The target was a bacterial nucleotidyltransferase domain-containing protein.

Target sequence: MNIDELKKRLQPVFKKHNIEKVILFGSFARGEASRRSDIDLILVQNTKLRFLDRYDDVLPSFSRALPEWDVDLLIYTPAELKKISNRHFIRQALKEGKVLYESQ

Starting nanobody (VHH), numbered sequentially along the chain: QVKLQESGGGLVQPGGSLRLSCASSVPDISRVFLGWYRQAPGKQRELVAGIFFYGVTIYADSVKGRFTISRDDAKNTVFLQMNSLTTEDTAVYYCNAVRLRRSKKEDYWGQGTQVTVSS

Folding the sequences together gives this model.
């Protein structure tokens, strides 16, 4: 799995679920992924769902698009990400990560 | 079998503090969502605080600044420090672990510990 293939598989998922930005981080973003590596994503979603209910919304679509991979998702609204953007982990993910998708 | 065991509940006066603990047998809690929920009589269970992998935390607005969630990955234990308690915090508190890697959530719940804030 390379990043271009990952982008292609996930595009329908991002559009379906009102995802406006996706950041890949972790071992895949660093080019250090193996076949056992998780795919780590920050999703910026326009939603009124409570934090954990967002996962009921999107996880089935991710499983269909990437049946052979475990995907670790952090799903935030734009407002939530703005509030936490100064946290060390989020800053590092934004610095080291790759933007897979950004809606226009 | 996955088990979550809460402790640390009890009776406390308004303004007081309690620390809740939850021992978990979920393997590798660093990769799951860990949460504290509460349920007062006649009310729906509500998320109070959560801690996700990489140390990202969320809090209900009603507890921000007063409650702190933390975890000890080596001991597979999650904590809730509760300060400045009010009678509105009276509830059964439940520890929750959620695996989010598949097509559905997989939830694990403890039995609950009663917190009573009364003068």
């Amino acid at each position: 799995m390379n990043i271009d293939e990952l982008k292609k598989r996930l595009q329908p998922v991002f559009k379906k679920h009102n995802i406006e930005k996706v950041i890949l981080f972790g071992s895949f973003a660093r080019g250090e992924a193996s076949r056992r590596s998780d795919i780590d994503l920050i999703l910026v979603q326009n939603t009124k769902l409570r934090f954990l209910d967002r996962y009921d919304d999107v996880l089935p679509s991710f499983s269909r698009a990437l049946p052979e991979w475990d995907v670790d998702l952090l799903i935030y609204t734009p407002a939530e990400l703005k509030k936490i953007s100064n946290r060390h982990f989020i800053r590092q993910a934004l610095k080291e990560g790759k933007v897979l998708y950004e809606s226009q | 079998q996955v088990k979550l065991q809460e402790s640390g509940g009890g009776l406390v006066q308004p303004g007081g503090s309690l620390r809740l603990s939850c021992a978990s047998s979920v393997p590798d809690i660093s990769r799951v969502f860990l949460g504290w929920y509460r349920q007062a009589p006649g009310k729906q269970r509500e998320l109070v605080a959560g801690i996700f992998f990489y140390g990202v935390t969320i809090y209900a607005d009603s507890v921000k600044g007063r409650f702190t969630i933390s975890r000890d990955d080596a001991k597979n234990t999650v904590f809730l420090q509760m300060n400045s308690l009010t009678t509105e915090d009276t509830a059964v508190y439940y520890c929750n672990a959620v695996r989010l890697r598949r097509s559905k959530k997989e939830d694990y719940w403890g039995q609950g510990t009663q917190v009573t804030v009364s003068s």

Nothing was measured: all structures and binding effects below came from a structure prediction model.

## Candidate 1: R102W

As a result of R102W, predicted affinity was neither gained nor lost. In CDR3, R102 had only grazed target S63. Tryptophan packed against target S63 and D70, but binder K105 stopped packing on target D56, possibly offsetting the gain. The starting design remained the parent sequence.

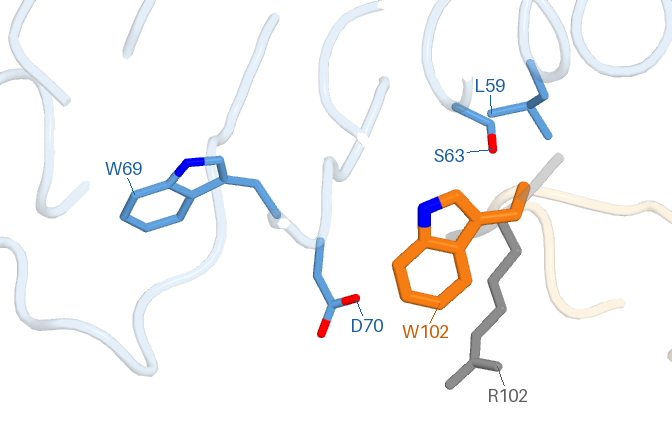
R102W with target L59, S63, W69 and D70; the old side chain is gray, the new one orange and the target residues blue. Only one of the repeated predictions is pictured each time, with dashes for its possible hydrogen bonds; the text goes by what most predictions agree on, which may be fewer bonds.

## Candidate 2: G55Y

The predicted affinity class for G55Y was unaltered. Like the glycine, tyrosine at this CDR2 position hardly reached target R87, so the ring apparently had little to rest on. Binder K105 picked up a contact with target Y55, but the substitution was not kept.

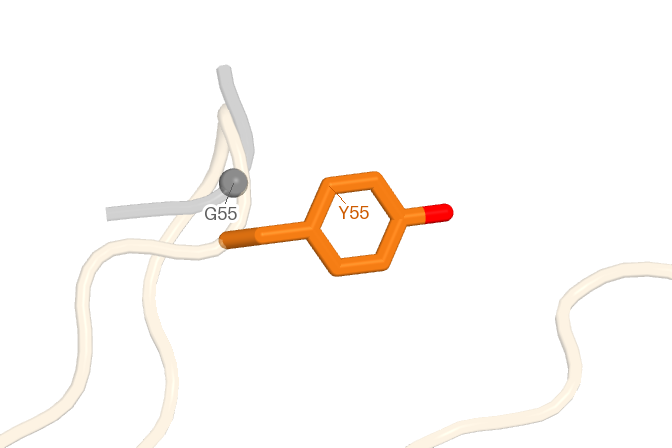
G55Y, with no target residue near enough to be drawn.

## Candidate 3: T57Y+K105W

T57Y+K105W likely made the nanobody a looser binder than the parent sequence. T57 in CDR2 had hydrogen-bonded to target R87, and K105 in CDR3 had formed a salt bridge with target D56. With aromatics in place of both polar residues, the model could not place the binder reliably. Either substitution could have been responsible, and both were dropped.

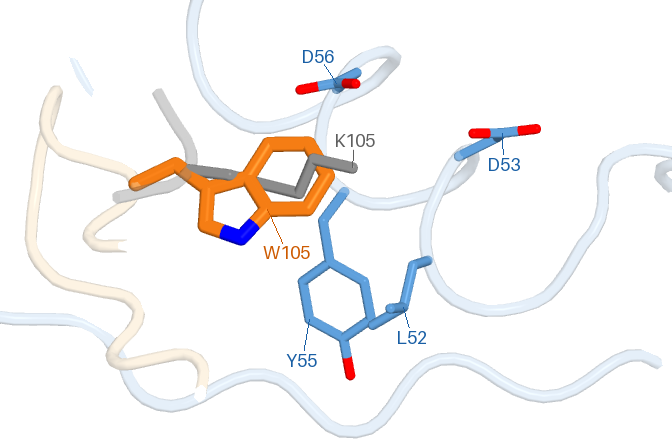
K105W with target L52, D53, Y55 and D56.

## Candidate 4: K104V

The predicted effect of K104V on binding was neutral. This CDR3 lysine had only brushed target L59, and valine made no consistent contact, suggesting that the side chain contributed little. The parent sequence stayed the same.

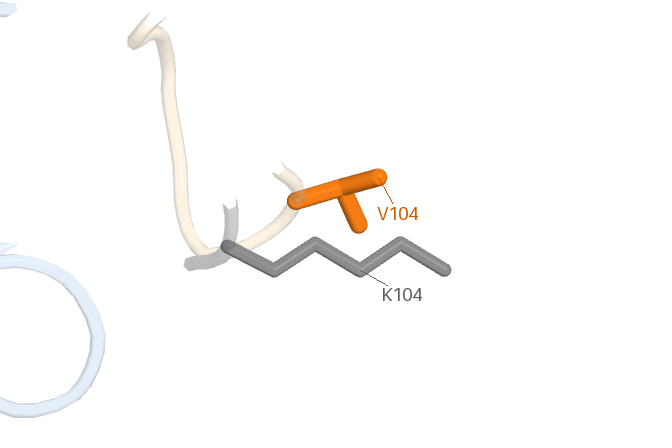
K104V, with no target residue within drawing range.

## Candidate 5: R102Q

R102Q brought neither a gain nor a loss in computed affinity. Glutamine exchanged the arginine's faint contact with target S63 for a hydrogen bond to the backbone of target W69. The position seemed to accept charged, aromatic and neutral polar side chains alike, and arginine was retained.

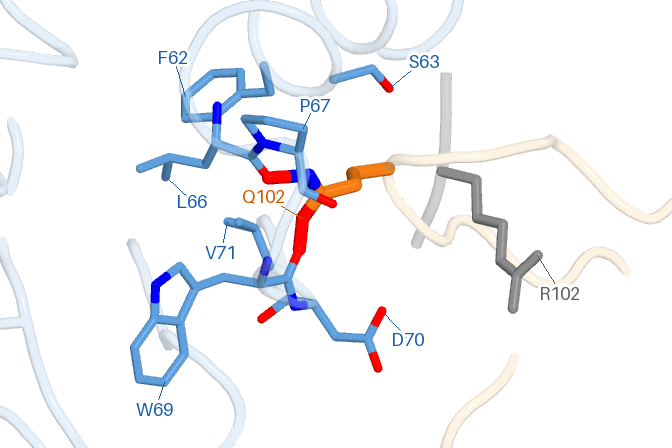
R102Q with nearby target residues, including S63, W69, D70 and V71.

## Candidate 6: Y54N

The predicted affinity class for Y54N was compromised. The CDR2 tyrosine had packed against target F25 and F89, and the asparagine variant had no dependable binding pose. A short, neutral amide probably offered too little to replace that aromatic contact. Y54 stayed.

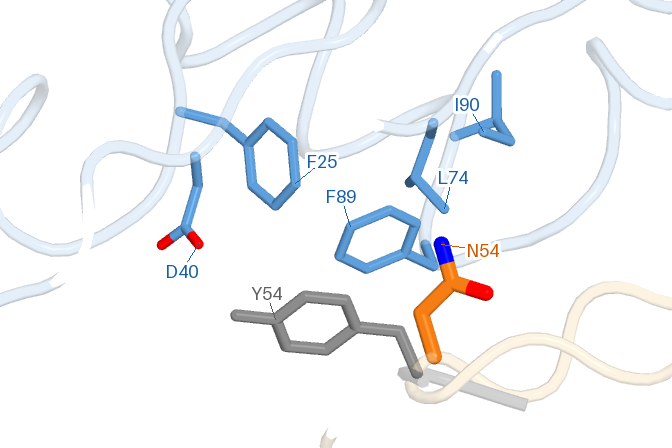
Y54N with target F25, D40, L74, F89 and I90.

## Candidate 7: S103D

S103D likely made the binder neither tighter nor looser. The CDR3 serine had rested against target S63, whereas aspartate only skimmed target L59, P60 and S63. These uncharged neighbors presumably neither attracted nor repelled the carboxylate. It was not adopted.

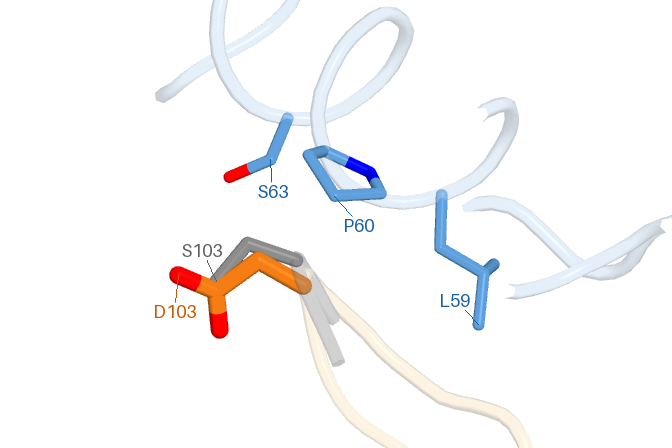
S103D with target L59, P60 and S63.

## Candidate 8: R31Q

The modelled effect of R31Q on binding was negative. R31 in CDR1 had formed salt bridges with an acidic cluster of target D38, D40 and D72. Glutamine can donate hydrogen bonds but has no charge to balance that cluster, which may explain why the binder's placement became uncertain. The substitution was discarded.

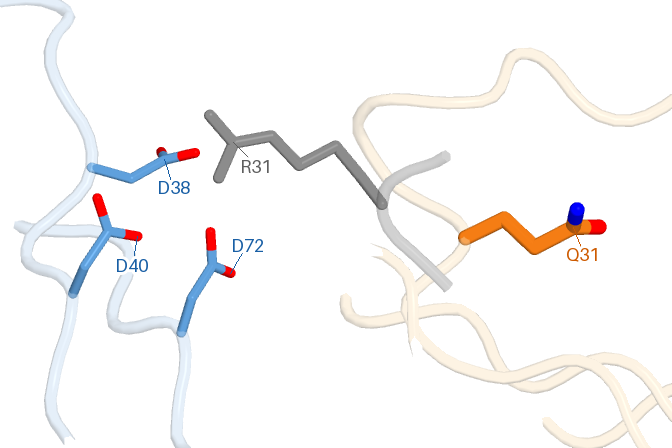
R31Q laid onto the parent's pose, with target D38, D40 and D72.

## Candidate 9: F53A+S103M

As a result of F53A+S103M, predicted affinity was lost. F53 in CDR2 had lain against the target strand carrying D72 and L74, and S103 against target S63. No trustworthy complex emerged for the variant. Removing the ring was a plausible cause, but the larger methionine could not be excluded. Neither was kept.

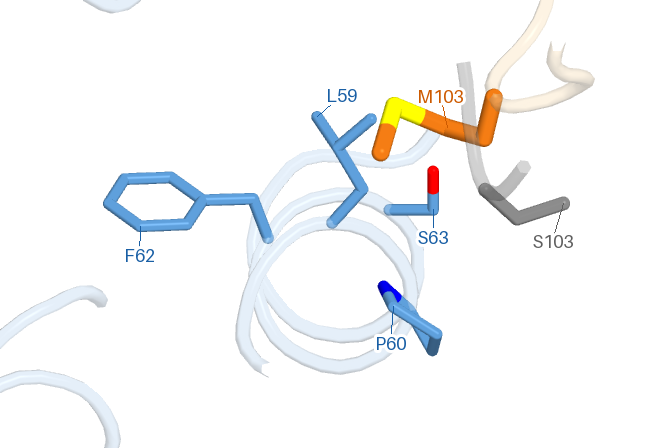
S103M superposed on the parent's pose, with target L59, P60, F62 and S63.

## Candidate 10: T57P+L100F

The computed affinity class for T57P+L100F was compromised. T57 had hydrogen-bonded to target R87, and L100 in CDR3 had packed on target Y55 and L59. The model could not settle on a pose. Proline removes the hydroxyl and constrains the backbone, while phenylalanine may have crowded the target helix; these effects were not separated. The parent sequence stood.

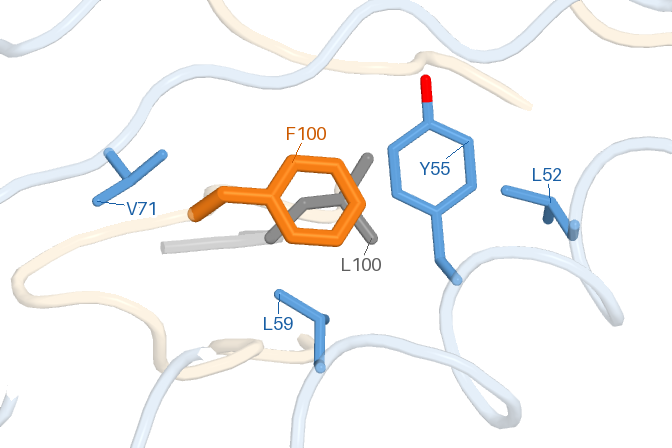
L100F with target L52, Y55, L59 and V71.

## Candidate 11: F33L+F52D

F33L+F52D likely left the binder neither tighter nor looser. In CDR1, F33 had packed on target F51 and L52, and leucine shifted to target L52 and Y55. In CDR2, aspartate lost the contact F52 had with target Y55, kept the one with L74 and hydrogen-bonded to Y76. Binder V56 also reached target I84. The new contacts may have compensated for the missing rings, but the pair was not carried forward.

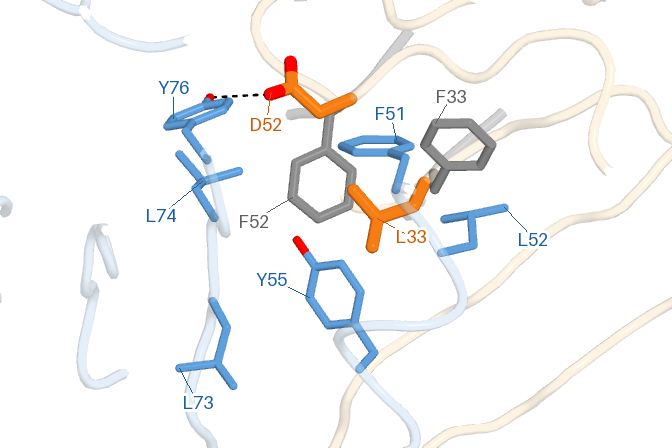
F33L+F52D with target F51, L52, Y55, L73, L74 and Y76.

## Candidate 12: F33M+R101H

The predicted effect of F33M+R101H on binding was neutral. Methionine packed on target Y55 instead of F51 and L52. In CDR3, histidine gave up the salt bridges from R101 to target D38 and D70, barely reaching the latter.

Binder Y37 and S103 gained packing on target L52 and F62, respectively, and binder R102 hydrogen-bonded to the backbone of target E68. Binder F52 and V56 lost contact with target L74 and Y76. The charge at 101 appeared dispensable amid this reshuffling, and the parent sequence was unchanged.

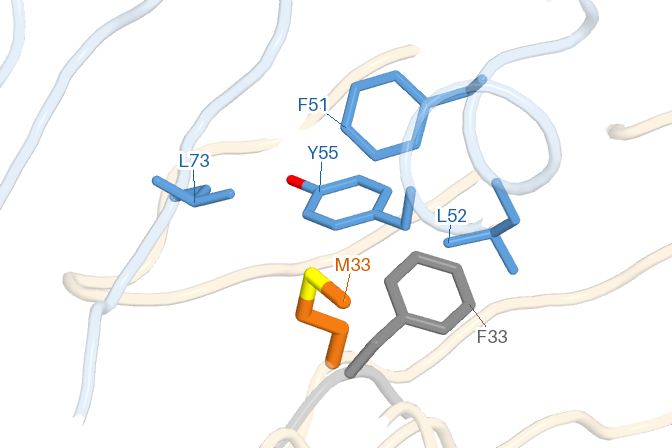
F33M with target F51, L52, Y55 and L73.

## Candidate 13: R31N

With R31N, predicted affinity was lost. Asparagine, like glutamine, could not form salt bridges with target D38, D40 and D72, and the pose was again unresolved. Together, the two amides suggested that the starting arrangement relied on arginine's charge or reach. R31 was retained.

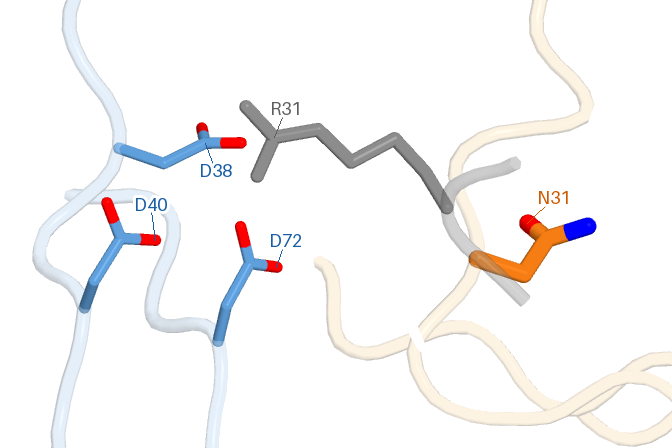
R31N with target D38, D40 and D72.

## Candidate 14: I58E

The predicted affinity class for I58E was greatly improved. The CDR2 isoleucine had packed on target F51. Glutamate kept that contact, added packing on target R50 and hydrogen-bonded to the F51 backbone. Target F51 lies at the start of a helix, where free backbone NH groups suit a carboxylate, so this bond may have anchored the binder.

The wider interface shifted too. Binder framework residue L47 met target R50, binder Y54 packed on target R87, and binder V56 on target E80. Binder R31 lost its salt bridge with target D72, and Y54 left target F25. This candidate became the parent sequence.

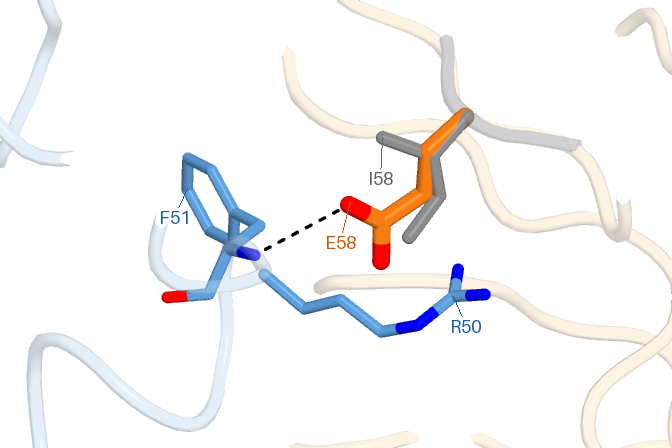
I58E with target R50 and F51, the old binder laid onto the new pose.

## Candidate 15: G55D+V56L

G55D+V56L likely made the nanobody a tighter binder than the parent sequence. Neither glycine nor aspartate at 55 held a lasting target contact. V56 had packed on target Y76, E80 and I84, and the longer leucine also reached K83. Nearby, binder F53 gained packing on target F51 and Y76, while binder F52 traded target L74 for E80.

Fuller packing by leucine was a plausible explanation, although neither substitution was tested alone. Both entered the parent sequence.

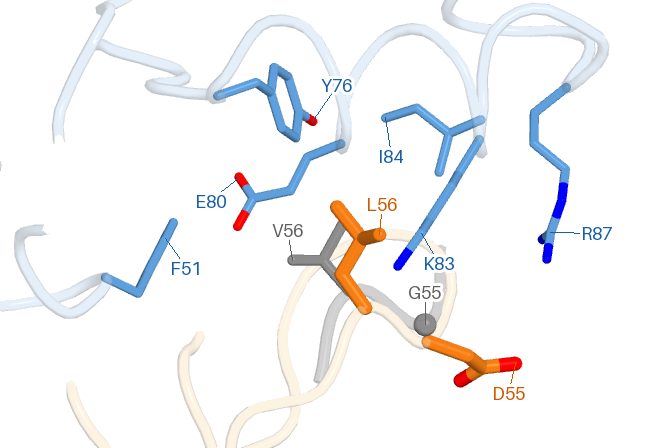
G55D+V56L with target F51, Y76, E80, K83, I84 and R87.

## Candidate 16: Y54E

The predicted effect of Y54E on binding was positive. In this parent, Y54 had packed on target I84, R87, F89 and I90, with a hydrogen bond from its backbone to R87. Glutamate kept all of these except the F89 contact and added a salt bridge with R87.

Unlike the asparagine tried in the starting design, glutamate offered a charge and a longer side chain, which probably made up for the ring. The surrounding pose had also changed since then. Y54E was carried forward.

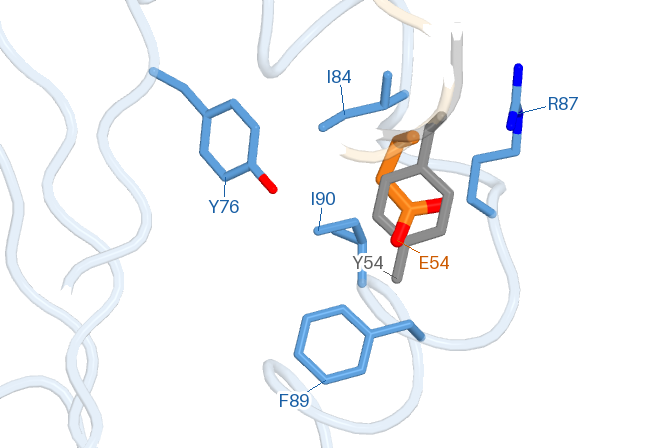
Y54E with target Y76, I84, R87, F89 and I90.

## Candidate 17: E54D

As a result of E54D, computed affinity was lost. Aspartate, one methylene shorter, retained the packing on target I84 and the backbone hydrogen bond to R87, but lost the salt bridge and the packing on R87 and I90. It instead packed against and hydrogen-bonded to target Y76. Binder F53 lost contact with target F51 and Y76, and binder F52 with target E80. Charge without sufficient reach was apparently not enough, and E54 stayed.

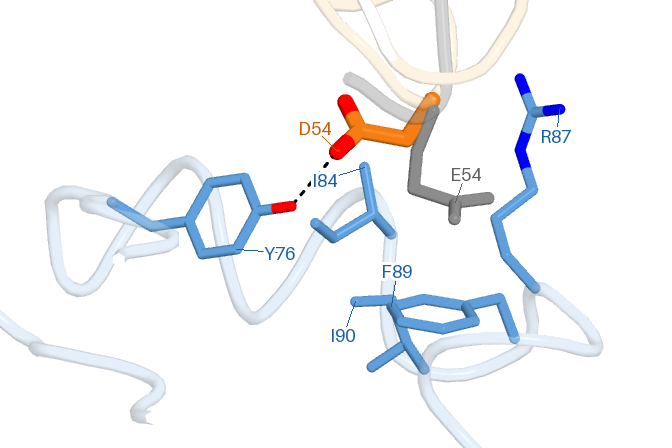
E54D with target Y76, I84, R87, F89 and I90.

## Candidate 18: F52V+L56H

The predicted affinity class for F52V+L56H was severely compromised. Valine kept the contact F52 had with target F51 but not with E80. Histidine packed on target F51 and E80, abandoning the contacts L56 had with Y76, K83 and I84. Binder E54 also lost its packing on target I84 and I90 and its backbone hydrogen bond to R87.

Gains elsewhere, including a salt bridge from binder R102 to target D70, did not compensate. CDR2 seemed to have loosened its hold on the target's E80–I84 helix, though the loss could not be assigned to one substitution. Both were rejected.

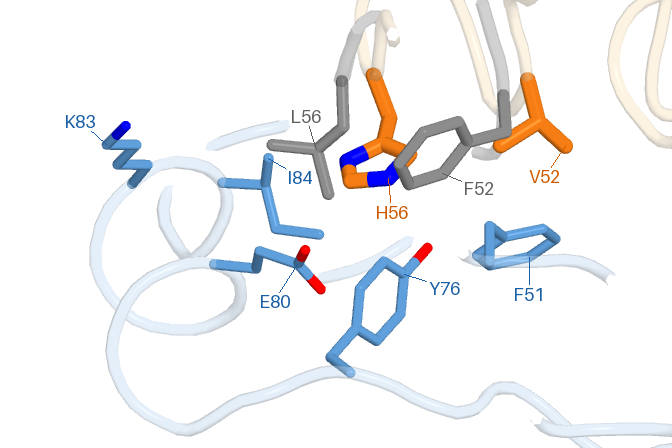
F52V+L56H with target F51, Y76, E80, K83 and I84.

## Candidate 19: S103D

S103D likely made this parent sequence a looser binder. By now, S103 hydrogen-bonded to the backbone of target V71 rather than resting on S63. Aspartate kept that bonding but placed its negative charge near target D70. Binder R102 lost its own backbone bond to target V71, and binder E54 and K105 lost packing on target I90 and Y55, respectively.

Charge repulsion probably explained the difference from candidate 7, where the same substitution had faced uncharged residues. Serine was retained.

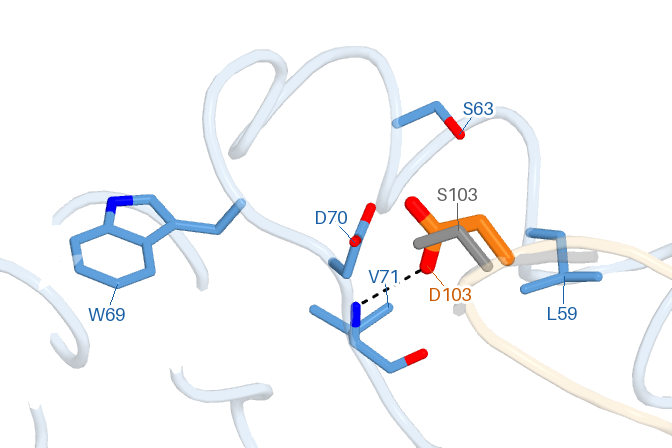
S103D with target L59, S63, W69, D70 and V71.

## Final design and the target's preferences

The best design was candidate 16, carrying Y54E+G55D+V56L+I58E, all in CDR2. It was predicted to bind far better than the starting nanobody, with a confidently modelled interface.

Final sequence: QVKLQESGGGLVQPGGSLRLSCASSVPDISRVFLGWYRQAPGKQRELVAGIFFEDLTEYADSVKGRFTISRDDAKNTVFLQMNSLTTEDTAVYYCNAVRLRRSKKEDYWGQGTQVTVSS

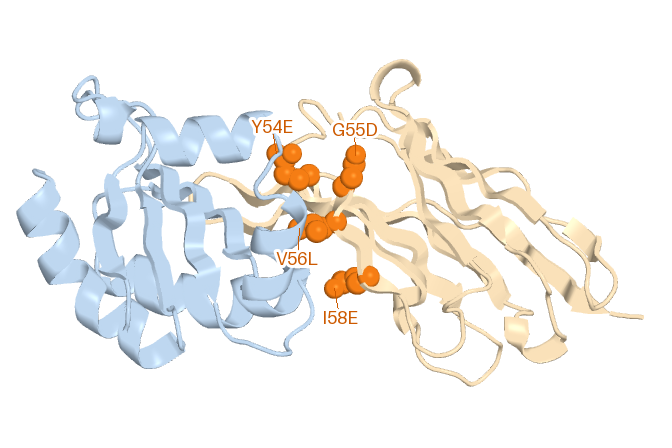
The final complex, with the target in pale blue, the binder in pale orange and the side chains that differ from the start as orange spheres.

The predictions favored a CDR2 with hydrophobic packing flanked by glutamates. Binder E58, the source of the largest gain, lay against target R50 and hydrogen-bonded to the backbone of F51. Binder E54 had both the length and the charge to pair with target R87 while packing on I84 and I90. Between them, binder F52, F53 and L56 covered target F51, L74, Y76 and the E80–I84 helix. Binder D55 had no demonstrated role of its own.

Nonpolar side chains also suited the target's F51, L52 and Y55 patch, which was covered by binder F33, V98 and L100. Acidic target residues were met by basic ones, with binder K105 pairing with target D56 and binder R102 with target D38. Binder R102 and S103 also hydrogen-bonded to the backbone of target V71. Binder R31 mattered in the starting pose but was not among the final contacts.

The predictions disfavored short side chains (asparagine or aspartate) at binder position 54, neutral amides at 31 in the starting pose, and an acidic residue at 103 once it lay beside target D70. They argued most strongly against the F52V+L56H pair, which stripped CDR2 of much of its packing.